User: The target is a protein-tyrosine-phosphatase: MRFASALVLCRANLCRSPLGAALLQRRLPAMEIQSAGLSAVREGEAAPAEVQALAREAGLELSAHRARVATPEMIANHDLVLVMSASQRQAVSELAPFATGKTLLFAHWLDGIDIPDPYRKSLDAHRQVFVMLSDAADAWHRRLAP

The starting design is an 84-residue minibinder: MTKKKKRKEVIEFLEEMLEAFQESFKKMPDYIEREGKKFKGLSPEEREKKMKRAKRLYKEAVETYKKQESILLEDLKELRKELQ

Backbone model:
């Protein structure tokens, strides 16, 4: 297996990274895929109701998810680090410089676009982010599956 | 996407990853120095504790990169054979 694990990061670990990790994990069941956030502001919170509803529509269950902050140790313990934006990539390089070489955009295969933060935005914004995460996860699956 | 085109895309990706790993390995001393600057203003005892932890993490990262590099090089060898 090229990569045995991935850590999916976003700012708060409420919307993008728990969905992204679940979508990727379903496609790569042998890989250990986890999520965390680059900010501690929302640590311990459950995913918003909109996020849980969208996950459930796709057959995923996020009710047990609780936001947690990424540590250099977490980052060190994963083969890949997947982030939602160029600014988050930079934030990982500052937090854990040793991880720069294994930190990639979650949308790497979608021309490296940023996946926008849907927090406190419309359900339509959450749906658009969900589609982006799903497309990116499909693209990772096509490249990482044996 | 054709089987050959998919394989070429994966080869290019793994080559890019290997280059990024090797660059990160070369910069490890600079990363340790940067960590020391983050701890400016802490007591000597706290700074020593944090530097020791940082050095341990960086040693583990080097070992991980070397292991991952070996896996990717072997994978590339097999993928390149399949293109010929």
């Amino acid at each position: 297996m090229r990569f045995a694990s991935a850590l999916v990061l976003c700012r708060a670990n409420l919307c993008r990274s728990p969905l992204g990790a679940a979508l990727l994990q379903r496609r790569l069941p042998a890989m250990e895929i986890q999520s965390a956030g680059l900010s501690a502001v929302r640590e311990g919170e459950a995913a918003p109701a909109e996020v849980q509803a969208l996950a459930r529509e796709a057959g995923l269950e996020l009710s047990a998810h609780r936001a947690r902050v990424a540590t250099p140790e977490m980052i060190a313990n994963h083969d890949l680090v997947l982030v939602m934006s160029a600014s988050q990539r930079q934030a990982v390089s500052e937090l854990a410089p040793f991880a720069t070489g294994k930190t990639l955009l979650f949308a790497h295969w979608l021309d490296g676009i940023d996946i926008p933060d849907p927090y406190r935005k419309s359900l339509d914004a959450h749906r658009q982010v969900f589609v982006m995460l799903s497309d990116a996860a499909d693209a990772w699956h096509r490249r990482l599956a044996p | 996407m054709t089987k050959k085109k998919k394989r070429k895309e994966v080869i290019e990706f793994l080559e890019e990853m290997l280059e990024a790993f090797q660059e990160s390995f070369k910069k490890m001393p600079d990363y340790i120095e940067r960590e020391g600057k983050k701890f400016k203003g802490l007591s000597p005892e706290e700074r020593e504790k944090k530097m020791k932890r940082a050095k341990r993490l960086y040693k583990e990262a080097v070992e991980t990169y070397k292991k991952q590099e070996s896996i990717l090089l072997e994978d590339l060898k097999e993928l390149r054979k399949e293109l010929q």

How does it sit?

Model: Two helices lie against the target. On helix 1, binder F13 and M17 cover target F3 and L104, while S24 hydrogen-bonds to target G101's backbone. On helix 2, binder Q68, L72 and D75 gather around target R2 and F3. Both helices meet target F98. All structures and binding changes here are computed, not measured.

User: What does the first trial, E9->D/Y31->W/R34->I/Y65->A, do?

Model: Predicted affinity falls sharply, so the starting design stays. Binder Y31, R34 and Y65 originally meet the target's P97–F98 patch, and E9 pairs with target R143. The variant cannot be placed reliably, leaving the cause unclear.

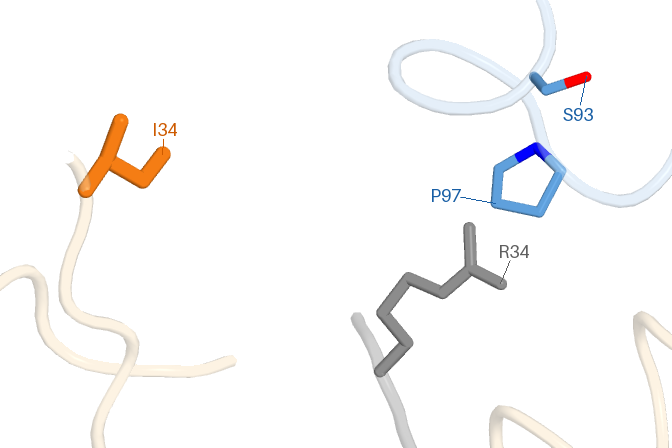
R34->I overlaid on the earlier pose near target S93 and P97, with the old side chain gray, the new orange and target residues blue. These views use one predicted model apiece and draw its polar contacts as dashes; the discussion ignores those that don't recur across predictions.

User: And E9->D/M17->F?

Model: Predicted affinity rises, making this the current lead. Binder D9 keeps the salt bridge to target R143 but leaves W109. Binder F17 retains methionine's contacts with target F3 and L104 and adds L80 and K102. The ring plausibly fills this largely hydrophobic patch better, though neither substitution is tested alone.

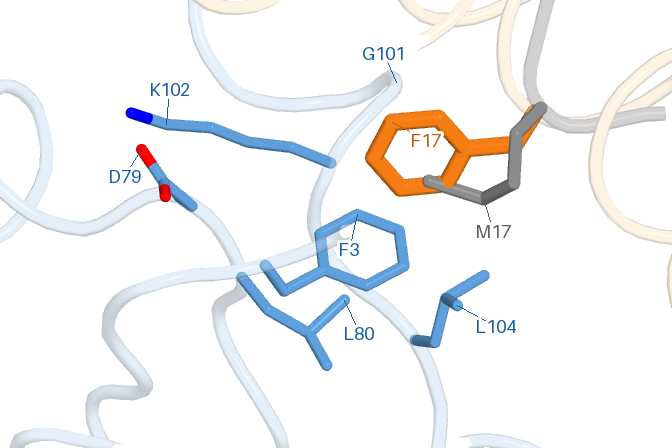
M17->F among target F3, L80, K102 and L104.

User: What about T64->V/K67->R on helix 2?

Model: This pair raises predicted affinity and is carried forward. Binder V64, like the threonine, only grazes target A76, N77 and D79. Binder R67 just reaches target D79, where lysine had no stable partner. Charge attraction may help, but the contact changes are small.

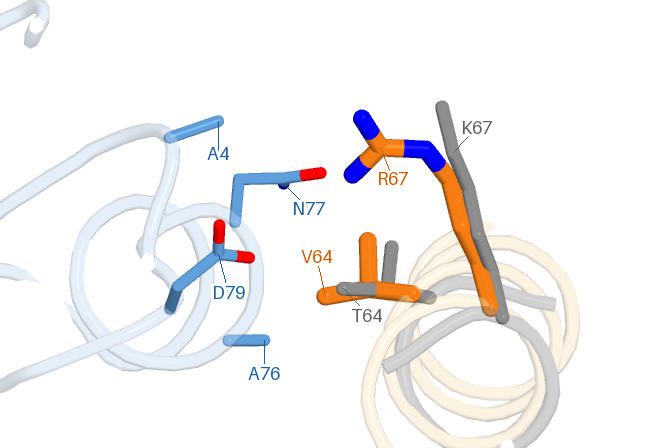
T64->V/K67->R beside target A76, N77 and D79.

User: How does F17->P/F25->V fare?

Model: Predicted affinity falls steeply. Binder P17 abandons the patch around target F3 and L104, merely brushing G101, and binder V25 loses target F98. Proline probably both empties the patch and distorts helix 1.

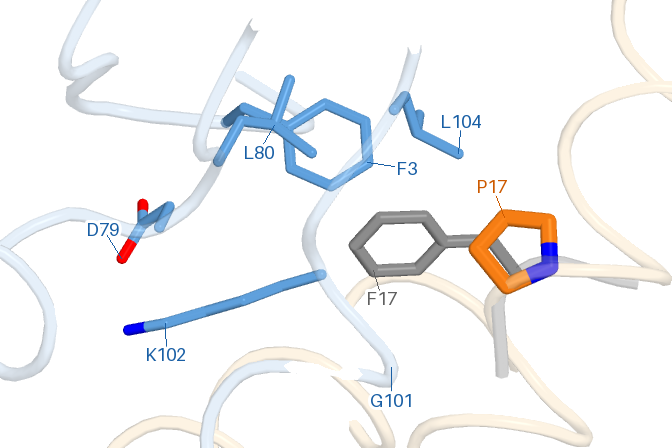
F17->P with target F3, L80, G101 and L104.

User: What happens with D9->Y/L14->M?

Model: It lowers predicted affinity. Binder Y9 rests against target R143 but cannot form aspartate's salt bridge, while M14 meets target R2 as leucine did. The lost charge pair may contribute.

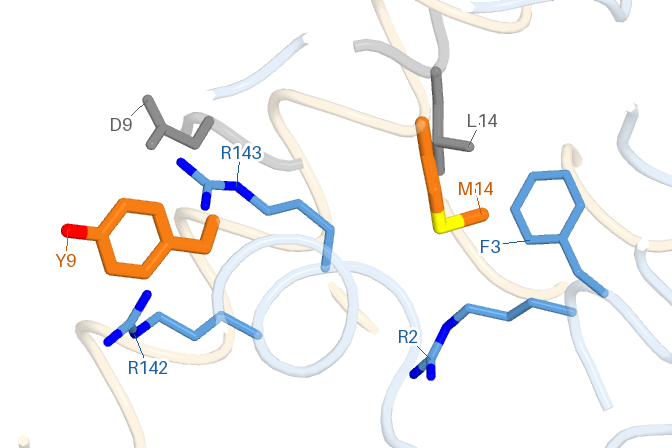
D9->Y/L14->M near target R2, F3 and R143.

User: And S24->R/R67->M?

Model: There is a large fall in predicted affinity. In the current lead, binder S24 hydrogen-bonds to the backbone of target F98 and G101. Arginine still touches target T100 but makes neither bond, perhaps being too long. Binder M67 also gives up the light contact with target D79.

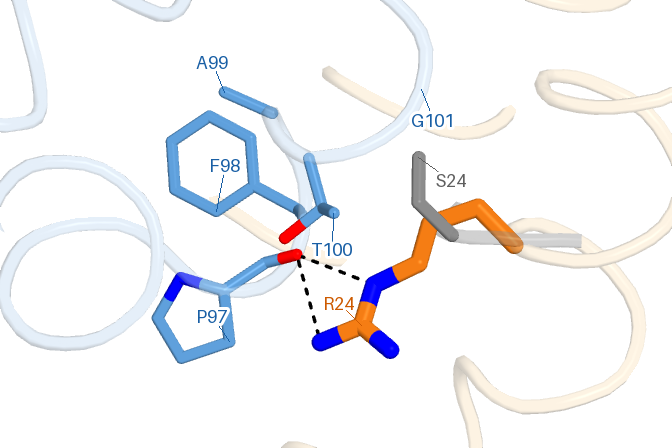
S24->R beside target F98, T100 and G101.

User: What does R34->K/L72->I give?

Model: Predicted affinity falls. Binder K34 loses arginine's hydrogen bonds to the backbone of target E94 and L95. Binder I72 only skims target F3, whereas leucine lay against both R2 and F3. Preserving charge and hydrophobicity is apparently not enough when shape changes.

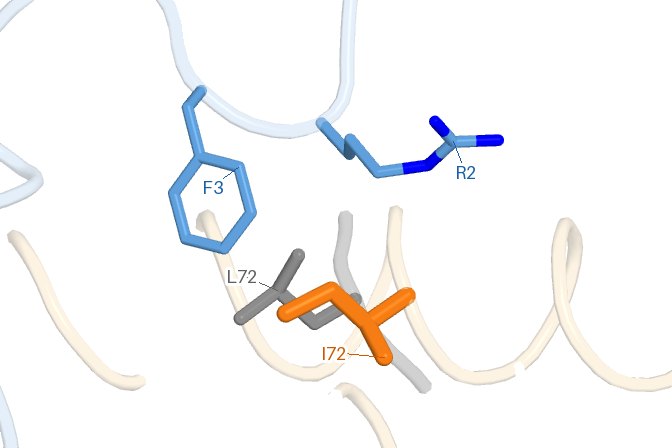
L72->I next to target R2 and F3.

User: How about M1->E/S24->I?

Model: Predicted affinity drops a long way. The binder's first residue loses only a faint contact with target R143. Binder I24 touches target F98 and T100, but its side chain cannot hydrogen-bond. Both replacements of serine thus suggest that a small hydroxyl suits this spot, though neither is isolated.

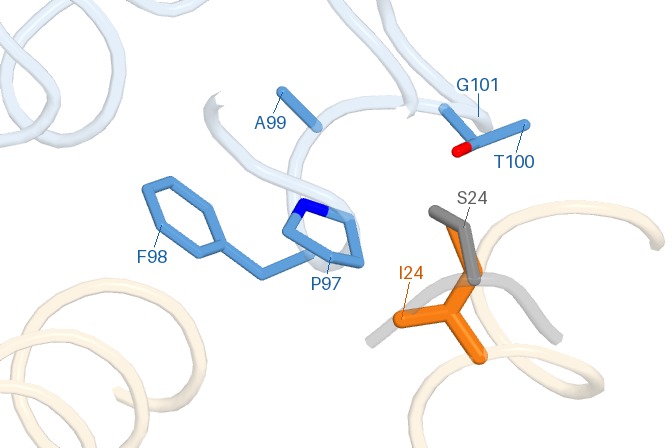
S24->I with target F98, T100 and G101.

User: And F21->Q/R67->E?

Model: The result is lower predicted affinity. Binder Q21 keeps phenylalanine's contact with target K102 and adds a hydrogen bond to its backbone. Binder E67, however, loses touch with target D79, and repulsion between the two acids is a plausible cost.

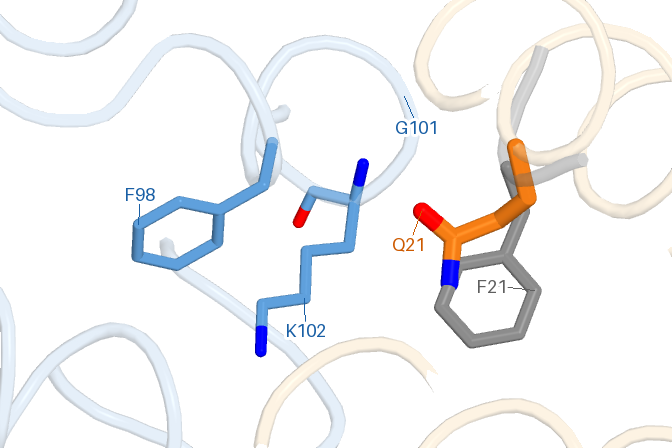
F21->Q near target F98, G101 and K102.

User: What comes of F21->L/I71->V?

Model: Predicted affinity is about the same, and the current lead stays. Binder L21 still meets target K102, and V71 remains at the fringe of target M1 and R2. Position 21 seems not to need a ring.

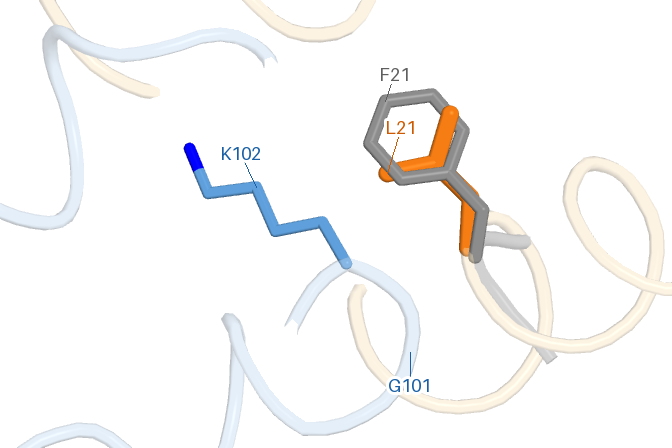
F21->L beside target G101 and K102.

User: What about F25->W/R67->W/L72->A/D75->R?

Model: Predicted affinity falls heavily. The tryptophans add no contacts, binder A72 no longer reaches target R2 or F3, and R75 forfeits aspartate's salt bridge to target R2. Losing both packing and charge pairing there is the likeliest explanation.

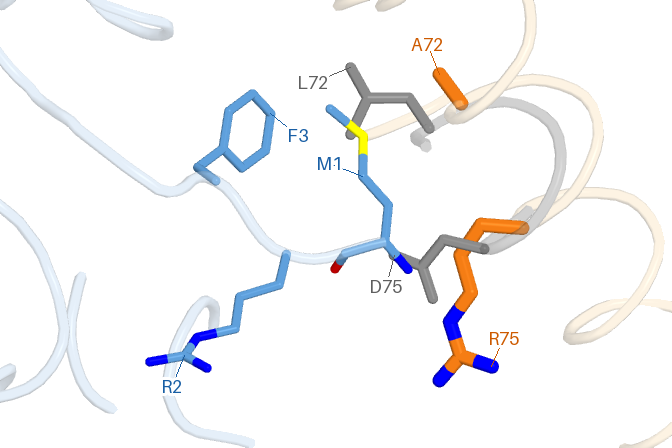
L72->A/D75->R near target M1, R2 and F3.

User: And F13->L/K27->H/L72->V/L79->M?

Model: These bring a steep fall in predicted affinity. Binder F13 nestles among target F3, L104, H108, W109 and W140, and leucine keeps only W109. Binder H27 loses target P97, V72 loses target R2 and F3, and M79 stays peripheral. An underfilled aromatic pocket is probably part of the cost.

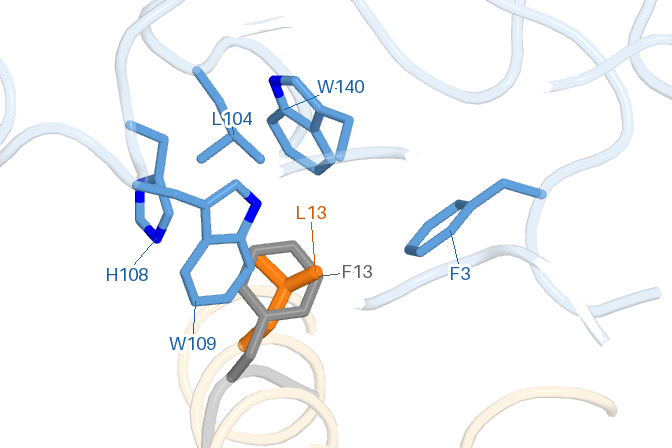
F13->L among target F3, L104, H108, W109 and W140.

User: How does L14->H/Q68->N do?

Model: Predicted affinity ends up far lower. Binder H14 loses leucine's contact with target R2, and the shorter N68 hydrogen-bonds to the backbone of target D79 instead of R2. Both substitutions withdraw from the same target residue, which may explain the fall.

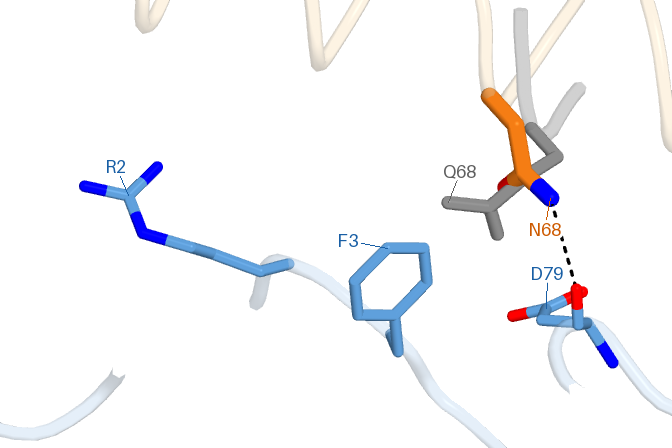
Q68->N with target R2, F3 and D79.

User: What does L72->Q/D75->S do?

Model: Predicted affinity goes down. Binder Q72 still touches target F3 and gains a hydrogen bond to target R2's backbone, but S75 loses the salt bridge to that arginine. The new bond apparently does not compensate.

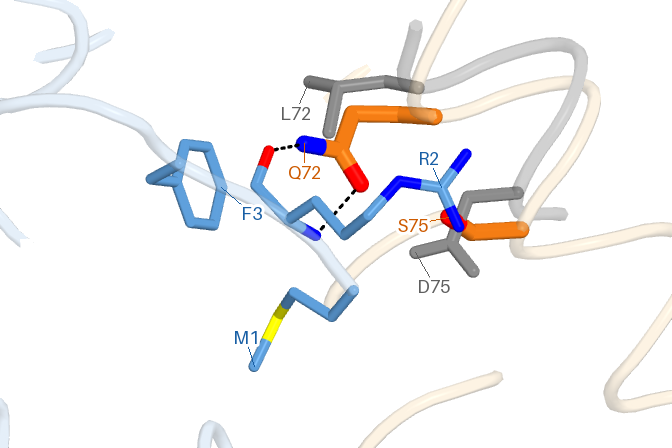
L72->Q/D75->S beside target M1, R2 and F3.

User: And F13->V/F17->W/R34->K/L72->M?

Model: Predicted affinity plunges. Binder F13, F17 and L72 surround target F3 in the current lead, while R34 bonds to the target's backbone. No trustworthy placement emerges for the variant, so a cavity from valine or crowding from tryptophan is only conjecture.

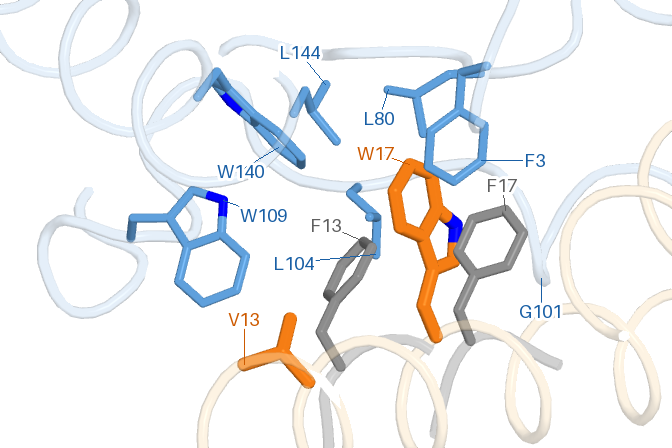
F13->V/F17->W overlaid on the earlier pose near target F3, L80, L104 and W140.

User: How about F21->N/F25->V?

Model: Predicted affinity holds roughly level, and the current lead is kept. Binder N21 loosens its contact with target K102 and V25 leaves target F98, which binder Y58 and A61 now touch. Both rings appear dispensable, pointing to proline as the main problem in F17->P/F25->V.

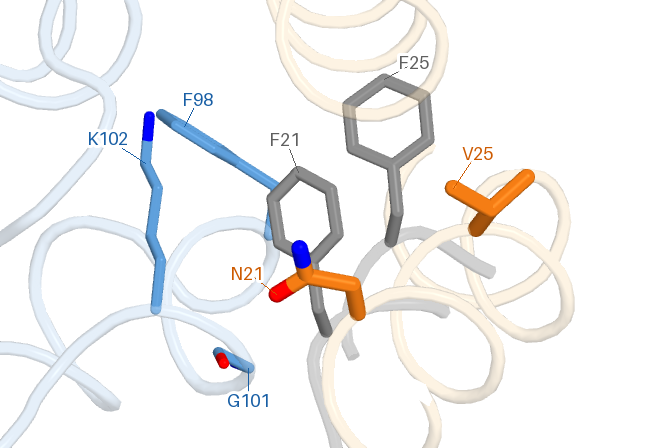
F21->N/F25->V near target F98, G101 and K102.

User: What happens with K6->R/E60->Q/L72->R/L79->H?

Model: Predicted affinity falls. Binder R6 adds a hydrogen bond to target A145's backbone, Q60 keeps the bond to target N77, and H79 remains marginal. Binder R72 trades leucine's packing against target R2 for a backbone hydrogen bond. Neighboring positive charges may be unfavorable, but the contacts do not settle it.

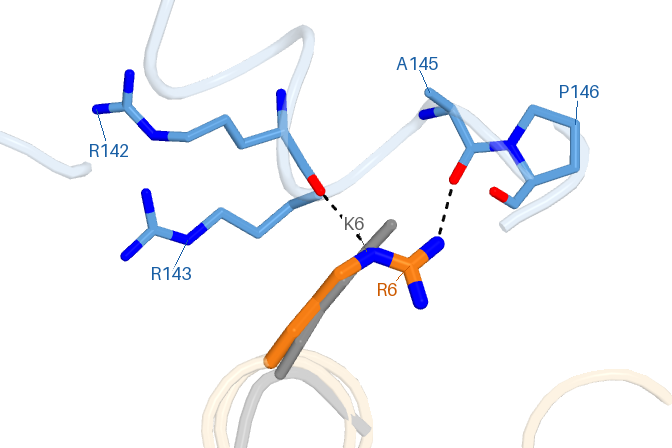
K6->R with target R142, R143, A145 and P146.

User: And K6->R/R7->K/M28->L/E60->D?

Model: Predicted affinity rises, and this becomes the current lead. Binder R6 and D60 lean on target R142 and N77 respectively, where their predecessors made hydrogen bonds. Position 7 still has no stable partner, and L28 keeps methionine's contact with target F98. Elsewhere, binder L57 gains target F98 and Q68 gains target F3. The overall fit may be snugger, but no single substitution can be credited.

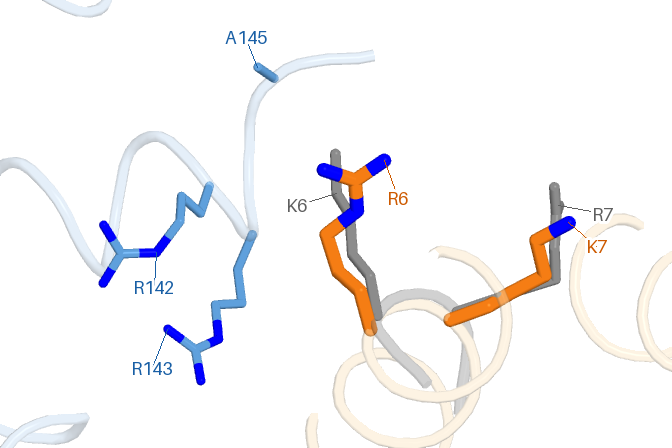
K6->R/R7->K near target R142, R143 and A145.

User: Which design is best overall?

Model: That last one, whose predicted affinity is far above the start's. It carries K6->R/R7->K/E9->D/M17->F/M28->L/E60->D/T64->V/K67->R.

Its sequence is: MTKKKRKKDVIEFLEEFLEAFQESFKKLPDYIEREGKKFKGLSPEEREKKMKRAKRLYKDAVEVYKRQESILLEDLKELRKELQ

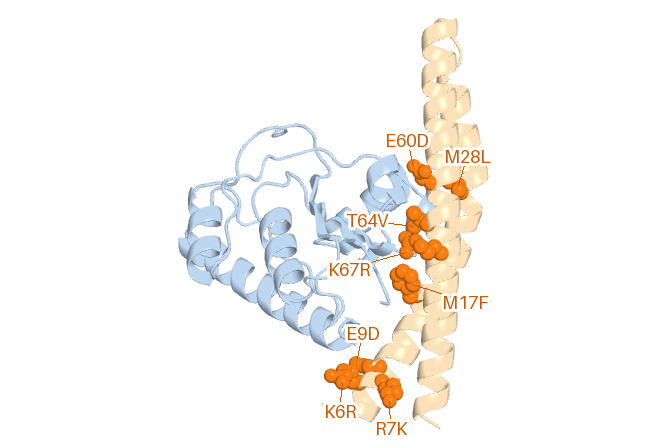
The final complex, with the target pale blue, the binder pale orange and side chains that differ from the start as orange spheres.

User: What does this target want from a binder?

Model: The predictions favor a hydrophobic center, with phenylalanines at binder positions 13 and 17 against target F3, L104 and their neighbors. They favor serine at 24, bonding to the backbone of target F98 and G101, with binder L28, Y31 and L57 covering F98. Around target R2 and F3, they favor glutamine at 68, leucine at 72 and aspartate at 75. Complementary charges complete the modelled interface, binder D9 with target R143 and binder R67 with target D79. Binder positions 21 and 25 look more tolerant.

Because substitutions come in groups, these preferences are inferences. The predictions argue against proline within helix 1, a smaller residue at 13, bulk at 24, replacing leucine at 72, and reversing the charge at 67 or 75.